# Editing a minibinder against a DUF1330 protein

The target is a DUF1330 domain-containing protein from Stappiaceae.

Target sequence: MKKGYIVARVQIHDPEGFKTYLDIGLPSLDRFGGRSLVLGGQYTTFEGQERERHVVIEFDSYQTALDCYNSPEYQAAAEIRKRYAETDLVVVEGT

Starting binder sequence: SREELKREAFRELYRLLMERARYILRVRRRGESEEEKARAREILDKIEELFEEGMREGGVDYSKVLERVSELIEELAQ

In silico complex, binder last:
Amino acid sequence: MKKGYIVARVQIHDPEGFKTYLDIGLPSLDRFGGRSLVLGGQYTTFEGQERERHVVIEFDSYQTALDCYNSPEYQAAAEIRKRYAETDLVVVEGT
Amino acid sequence: SREELKREAFRELYRLLMERARYILRVRRRGESEEEKARAREILDKIEELFEEGMREGGVDYSKVLERVSELIEELAQ
Repeated sequence: MKKGYIVARVQIHDPEGFKTYLDIGLPSLDRFGGRSLVLGGQYTTFEGQERERHVVIEFDSYQTALDCYNSPEYQAAAEIRKRYAETDLVVVEGT
Repeated sequence: SREELKREAFRELYRLLMERARYILRVRRRGESEEEKARAREILDKIEELFEEGMREGGVDYSKVLERVSELIEELAQ
């Protein structure tokens, strides 16, 4: 069964605010069964714009990933996240 | 302070979630029965109680409170 993914690249403008957001703002992943495959790990940027944090969250399906992104708690957390960071985020189906 | 920042972030998340809840009620007004209105009021009361509990001193798990509030908001939309 094809999985679903939230894939994001993040540039942080306010590290303290962002850390606080992480402490409070990620509970939506548990409710939707999100599995963190990549969460701010070591990275090397070979091409394109440099970003300092990379995220890959796996879900049981594309629709489940969309449901997580569209959930009230995720959308509220995203509004707060945007104060402290710029994010390129996509929900995408795996193979 | 870190604790003040977390409390501010939690308060902001509550505000955003309540805005969403109130928006849902506005768009659902057409055709609502008295039973549906009473259920919606009851759900809103539960959400407010959860946030009051979350703001009390004593080690409340913010993530669980937000998760429960979100479930109630989804119930409100049904």

All structures and binding effects described here, however plausible, are computed predictions rather than measurements.

## Trial 1: R2→Y

R2→Y increases predicted affinity. In binder helix 1, R2 forms a salt bridge with target D23 but sits near the like charge of target K19. Tyrosine hydrogen-bonds to D23 and the K19 backbone and packs against target K19 and T20, while binder L5 gains contact with target E16. Keeping a polar link without the repulsion probably explains the gain. This variant becomes the parent sequence, the basis for further edits and comparisons.

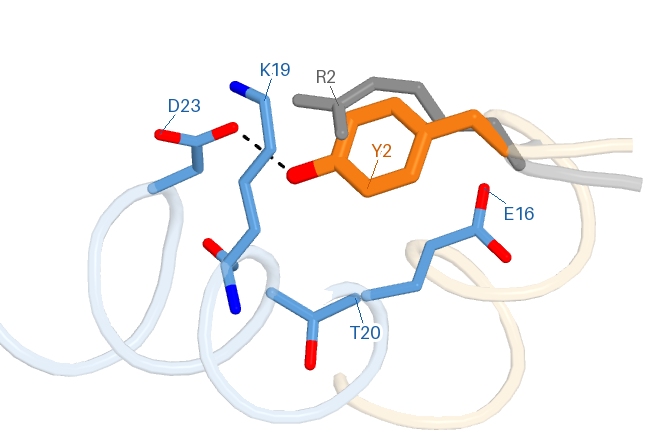
R2→Y beside target E16, K19, T20 and D23, with the old side chain gray, the new one orange and target residues blue. Dashes in these pictures mark polar contacts in a single prediction; only those that persist from model to model count as bonds in the text.

## Trial 2: E12→A + L13→F + E67→V + S70→G

E12→A + L13→F + E67→V + S70→G is predicted to stabilize the complex. Binder F13 covers the same nonpolar patch as leucine (target I24, A76, A77 and I80), and V67 in helix 3 still meets target S28 and R31. A12 gives up a salt bridge to target R83, and G70 loses hydrogen bonds to target R31 and E73. Meanwhile, target I24 gains packing from binder L66 and a backbone hydrogen bond from binder S63. A closer fit may outweigh the losses, though no single edit can be credited. All four carry forward.

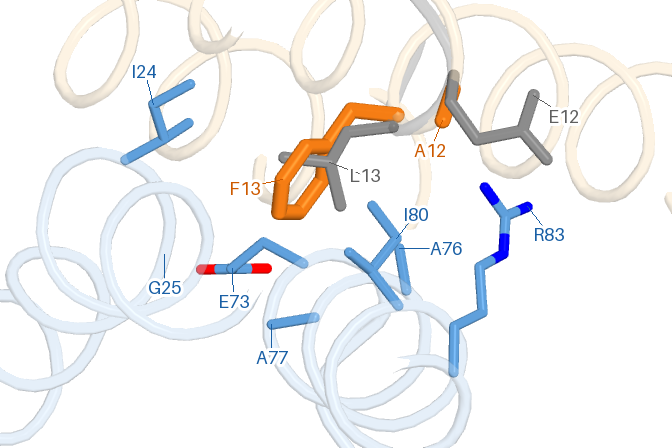
L13→F + E12→A with target residues including I24, A76, I80 and R83.

## Trial 3: R20→W

R20→W is expected to hurt badly. Binder R20 rests against target P72, and tryptophan keeps that contact while adding target Q75. However, binder L16 loses target I80, and binder S63 loses its hydrogen bond, suggesting that the bulky ring disturbs how the helices sit.

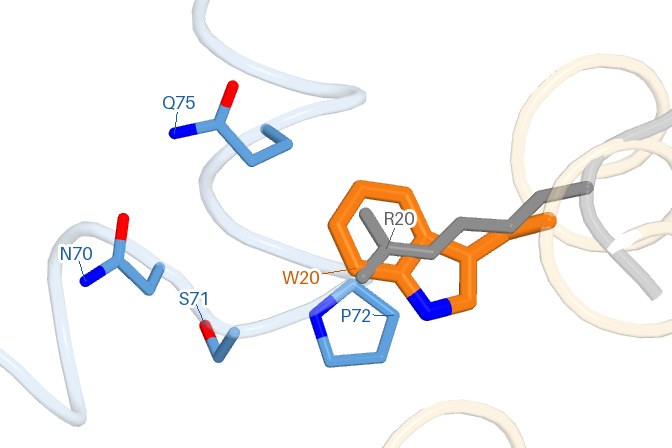
R20→W near target N70, S71, P72 and Q75.

## Trial 4: L16→V + G70→W + E74→D

With L16→V + G70→W + E74→D, predicted affinity decreases sharply, and the binder cannot be placed reliably. In the parent sequence, L16 contacts target A76, E79 and I80, G70 grazes the surface, and E74 pairs with target R31. The shorter side chains may fall short of their partners, or tryptophan may not fit.

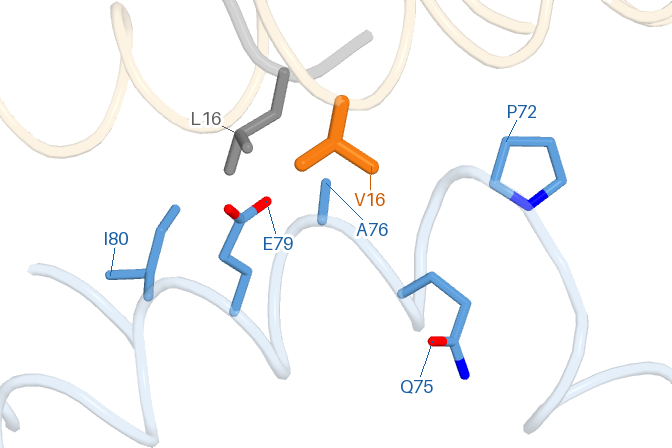
L16→V with target P72, Q75, A76, E79 and I80.

## Trial 5: R20→L

R20→L is predicted to destabilize the complex severely. Leucine might seem a natural partner for target P72, which the arginine touches, yet no dependable binding arrangement emerges. That contact alone does not explain the loss.

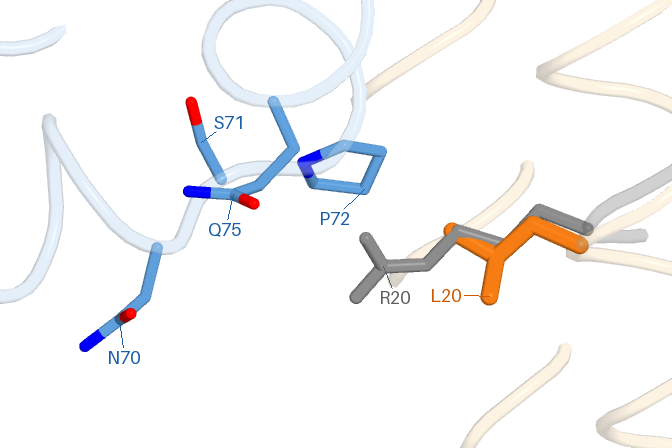
R20→L overlaid on the parent's pose, near target N70, S71, P72 and Q75.

## Trial 6: R20→Q

R20→Q leaves predicted affinity about the same. Glutamine preserves the packing against target P72 and hydrogen-bonds to its backbone. Given the tryptophan and leucine results, this position seems to prefer a flexible side chain with a polar tip, charged or not. The parent sequence keeps R20.

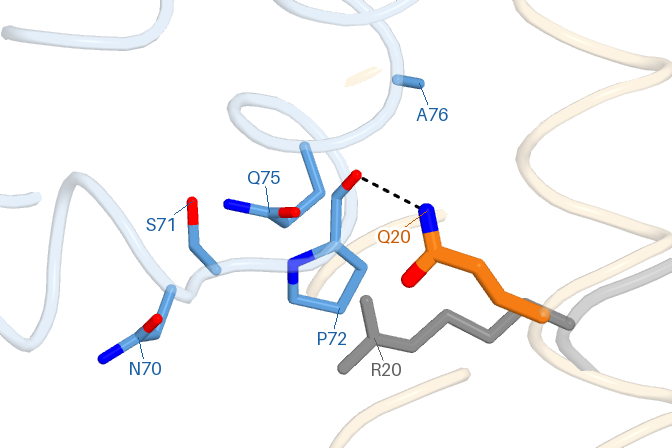
R20→Q beside target residues including P72, Q75 and A76.

## Trial 7: Y2→R + L5→F + K6→R + E74→K

Y2→R + L5→F + K6→R + E74→K greatly decreases predicted affinity, leaving the binder's position uncertain. The set undoes the tyrosine of trial 1 and alters the residues touching target E16, T20 and I24. It also replaces the acidic partner of target R31 with a positive charge. The reversion and the charge reversal are both plausible causes.

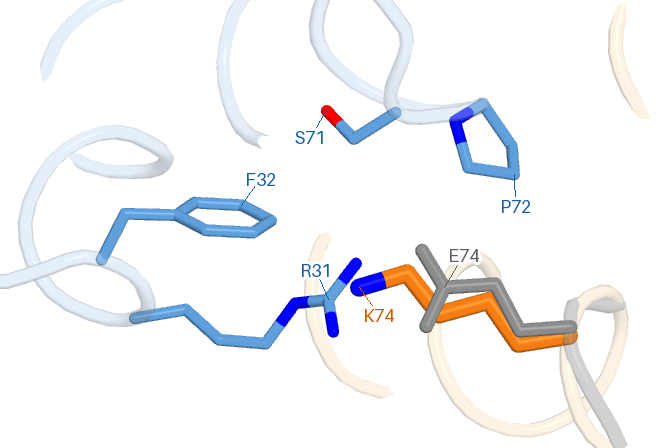
E74→K superimposed on the parent's pose, with target R31, F32, S71 and P72.

## Trial 8: A9→S

A9→S is expected to help. Alanine in binder helix 1 only brushes target T20, I24 and I80, whereas serine packs against T20 and hydrogen-bonds to it. The small hydroxyl appears to supply a polar partner without crowding, although binder S63 loses its bond to the target I24 backbone. S9 joins the parent sequence.

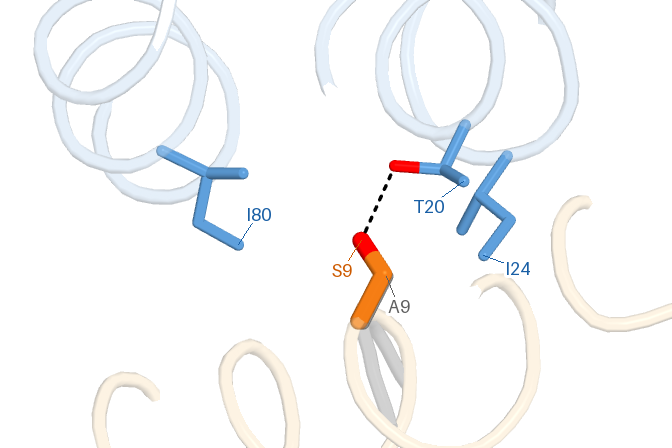
A9→S with target T20, I24 and I80.

## Trial 9: L5→M + F13→L + L17→R

L5→M + F13→L + L17→R is predicted to destabilize the complex strongly, and no trustworthy interface remains. Beforehand, binder L5 touches target E16 and T20, F13 covers the nonpolar patch, and L17 lies against target P72 and A76. Leucine at 13 is accommodated in the starting design, so a charge at the nonpolar site of L17 is a likelier culprit, though it is not tested alone.

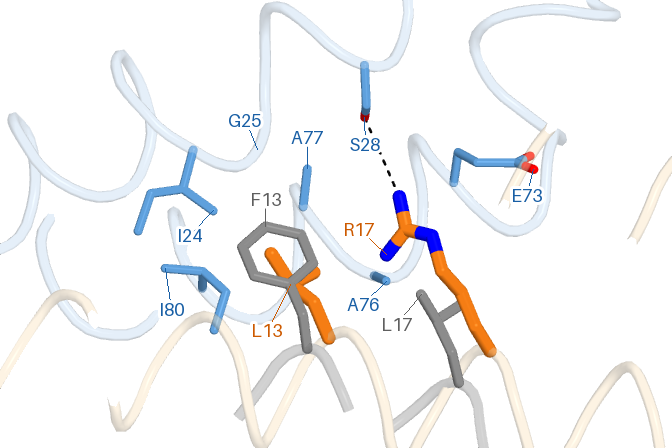
F13→L + L17→R with target residues including I24, E73, A76 and I80.

## Trial 10: F13→Q

Predicted affinity decreases steeply with F13→Q. Phenylalanine contacts target I24, G25, A76, A77 and I80, while glutamine finds no lasting partner. Binder S9 also loses its hydrogen bond to target T20, and binder L66 leaves target I24. A polar amide probably suits this hydrophobic patch poorly.

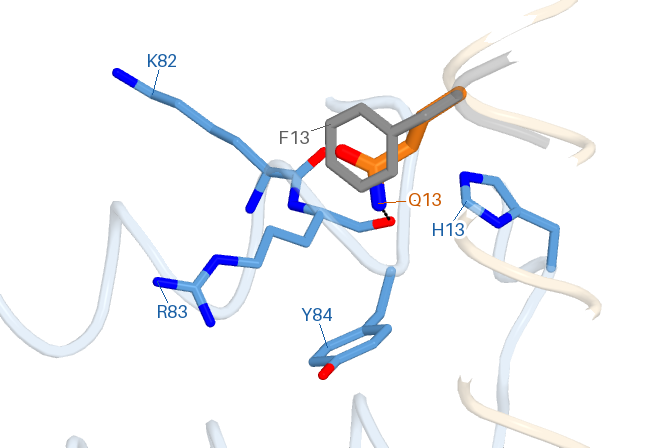
F13→Q with the parent binder overlaid on the new pose, near target H13, K82, R83 and Y84.

## Trial 11: L5→N + S9→K + S63→M + L66→Y

L5→N + S9→K + S63→M + L66→Y is expected to hurt greatly, and yields no reliable docking. The edits change the packing at target E16 and remove the hydroxyl that bonds to target T20. They also enlarge the binder residues facing target T20, P27 and I24. Crowding is plausible, but the effects cannot be separated.

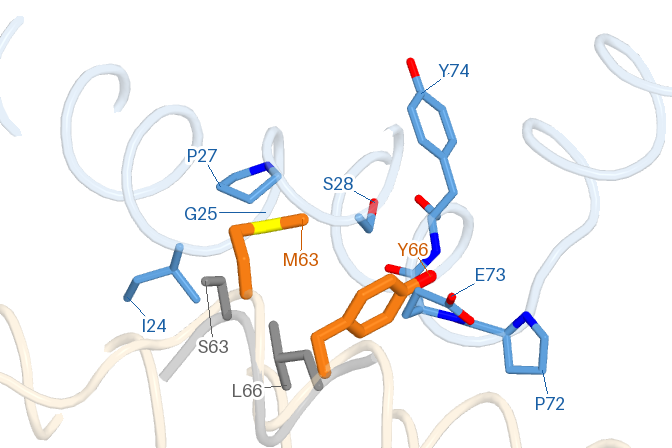
L66→Y + S63→M placed on the parent's pose, near target residues including I24, P27 and S28.

## Trial 12: R26→E

R26→E makes little difference to predicted affinity. Neither side chain at this helix 1 position holds a contact with the target, which likely explains why reversing the charge is tolerated. Binder S9 loses its packing against target T20 without evident cost. The edit is not kept.

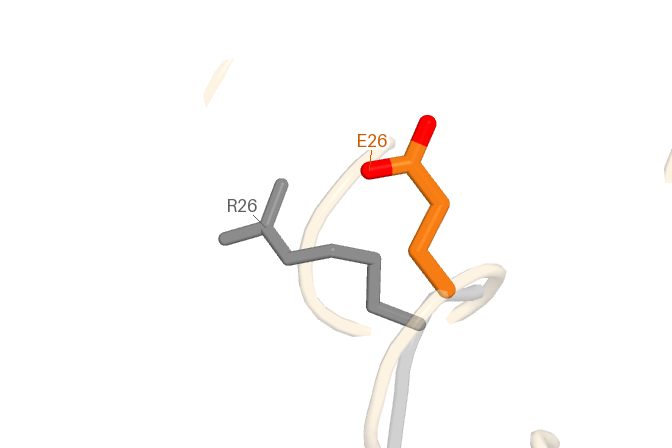
R26→E, with no target residue near enough to show.

## Trial 13: L5→R + F13→A + S63→G

L5→R + F13→A + S63→G increases predicted affinity. Where leucine simply packs against target E16 and T20, binder R5 forms salt bridges with target D14 and E16. A13 only skims the nonpolar patch, and G63 makes slight contact with target I24 and P27.

Other contacts shift too. Binder Y2, K6 and V67 gain packing with target E16, D23 and P27, respectively, while binder K6, S9 and A12 lose it with target I24, T20 and I80. The new charge pairs may outweigh the lost packing, or the smaller residues may let the helices settle differently. All three edits enter the parent sequence.

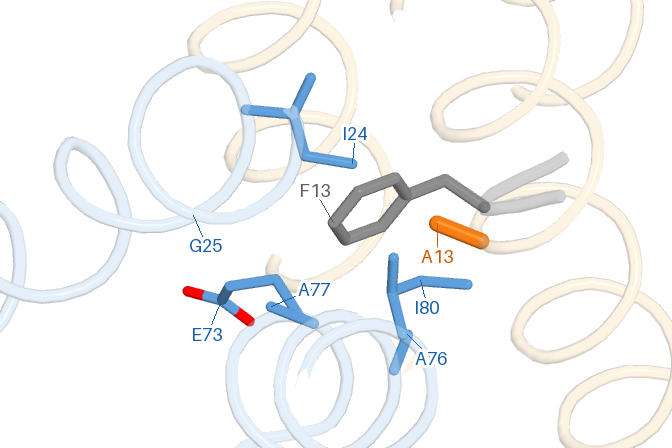
F13→A with target residues including I24, A76, A77 and I80.

## Trial 14: L16→I

L16→I is expected neither to help nor to hurt. Both isomers lie against target A76 and E79, so their branching seems unimportant here. Binder A13 gains packing with target I80, while binder E74 approaches the like charge of target E73. L16 stays.

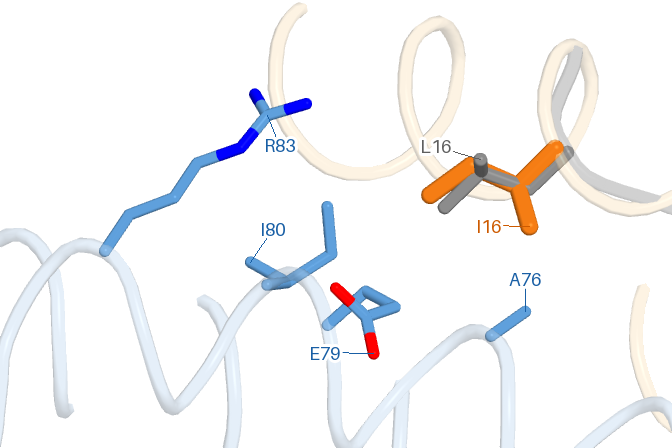
L16→I beside target A76, E79, I80 and R83.

## Trial 15: E71→M

Predicted affinity is essentially unchanged by E71→M. In binder helix 3, both residues rest against target R31, suggesting that this contact relies on the side chain's length more than its charge. The parent sequence retains E71.

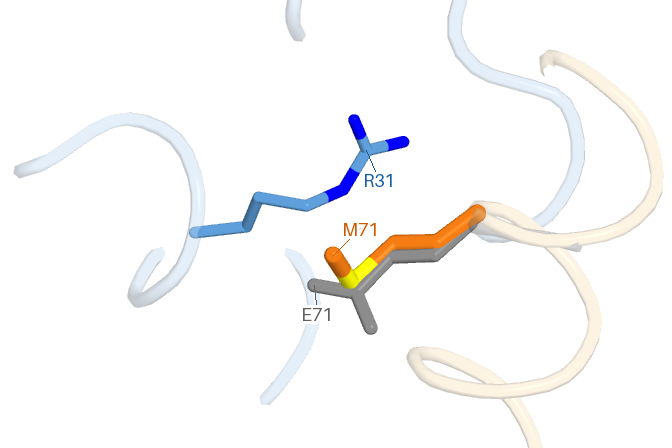
E71→M next to target R31.

## Trial 16: R5→M + R20→A + I73→A

R5→M + R20→A + I73→A is predicted to destabilize the complex severely, with no convincing placement of the binder. Methionine cannot form the salt bridges to target D14 and E16, and both alanines shorten side chains that touch target P72. Stripping contacts from both ends of the interface is a likely cause.

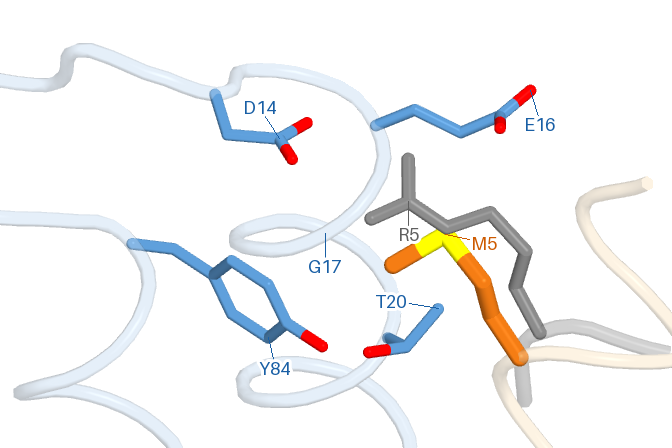
R5→M overlaid on the parent's pose, with target residues including D14, E16 and T20.

## Trial 17: L16→Y + E71→K + E74→Q

L16→Y + E71→K + E74→Q decreases predicted affinity. Binder Y16 keeps target A76 and E79 and adds Q75, while packing shifts around binder K6 and S9. Binder Q74 trades the salt bridge with target R31 for a hydrogen bond, and K71 sets a positive side chain against that same arginine. Poorer charge matching may be responsible, and the edits are dropped.

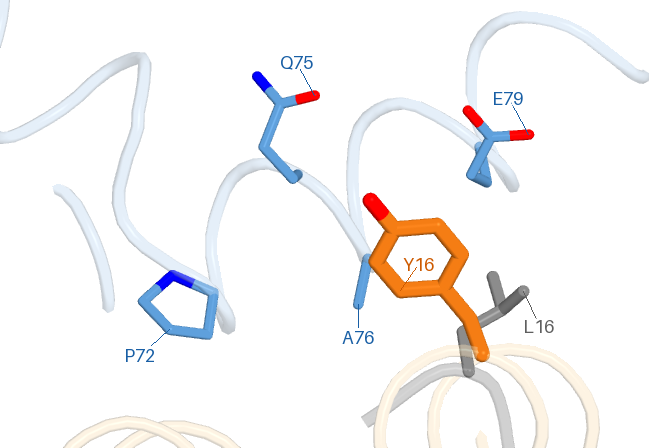
L16→Y with target P72, Q75, A76 and E79.

## Trial 18: K6→E

K6→E is expected to hurt severely, and leaves no well-defined binding arrangement. Binder K6 lies against target T20 and D23, so glutamate would put a negative charge beside the acidic D23. Repulsion is the probable explanation, and K6 is kept.

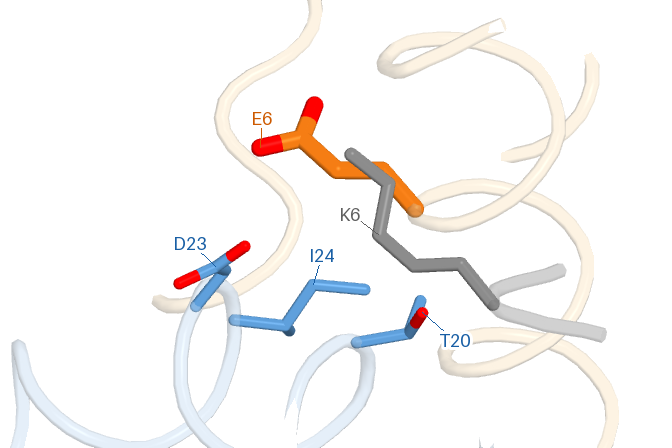
K6→E near target T20, I24 and D23.

## Final design

The best design is the variant from trial 13, with far higher predicted affinity than the start. Its net edits are R2→Y + L5→R + A9→S + E12→A + L13→A + S63→G + E67→V + S70→G.

Final sequence: SYEERKRESFRAAYRLLMERARYILRVRRRGESEEEKARAREILDKIEELFEEGMREGGVDYGKVLVRVGELIEELAQ

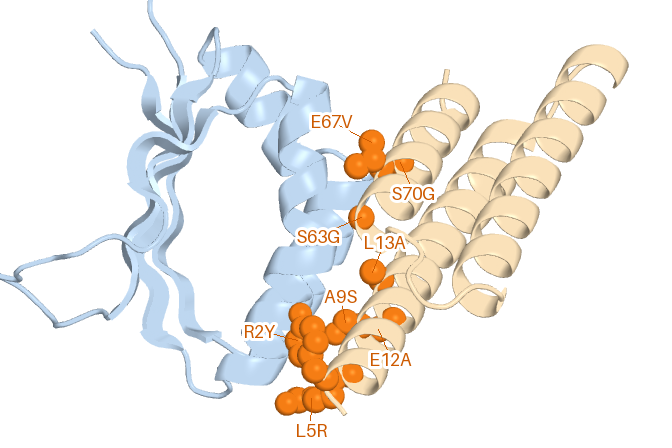
The final complex, with the target pale blue, the binder pale orange and side chains that differ from the start as orange spheres.

## What this target wants

Early in binder helix 1, the predictions favor tyrosine at 2 for target K19 and D23, lysine at 6 beside D23, and serine at 9 for target T20. Arginine at 5 pairs with target D14 and E16, though its benefit is seen only alongside other edits.

Further along, they favor nonpolar residues at 13, 16 and 17, facing the target surface around I24, P72, A76 and I80. Position 13 need not be large, and 16 accepts leucine or isoleucine. Position 20 suits arginine or glutamine. In helix 3, the favored design sets nonpolar L66, V67 and I73 against target I24, P27 and P72, with acidic E74 paired to target R31.

The predictions argue against glutamate at 6, glutamine at 13, and leucine or tryptophan at 20. Combined edits also suggest, less firmly, avoiding a charge at 17, bulky residues at 9, 63 and 70, and loss of the salt bridge from 74.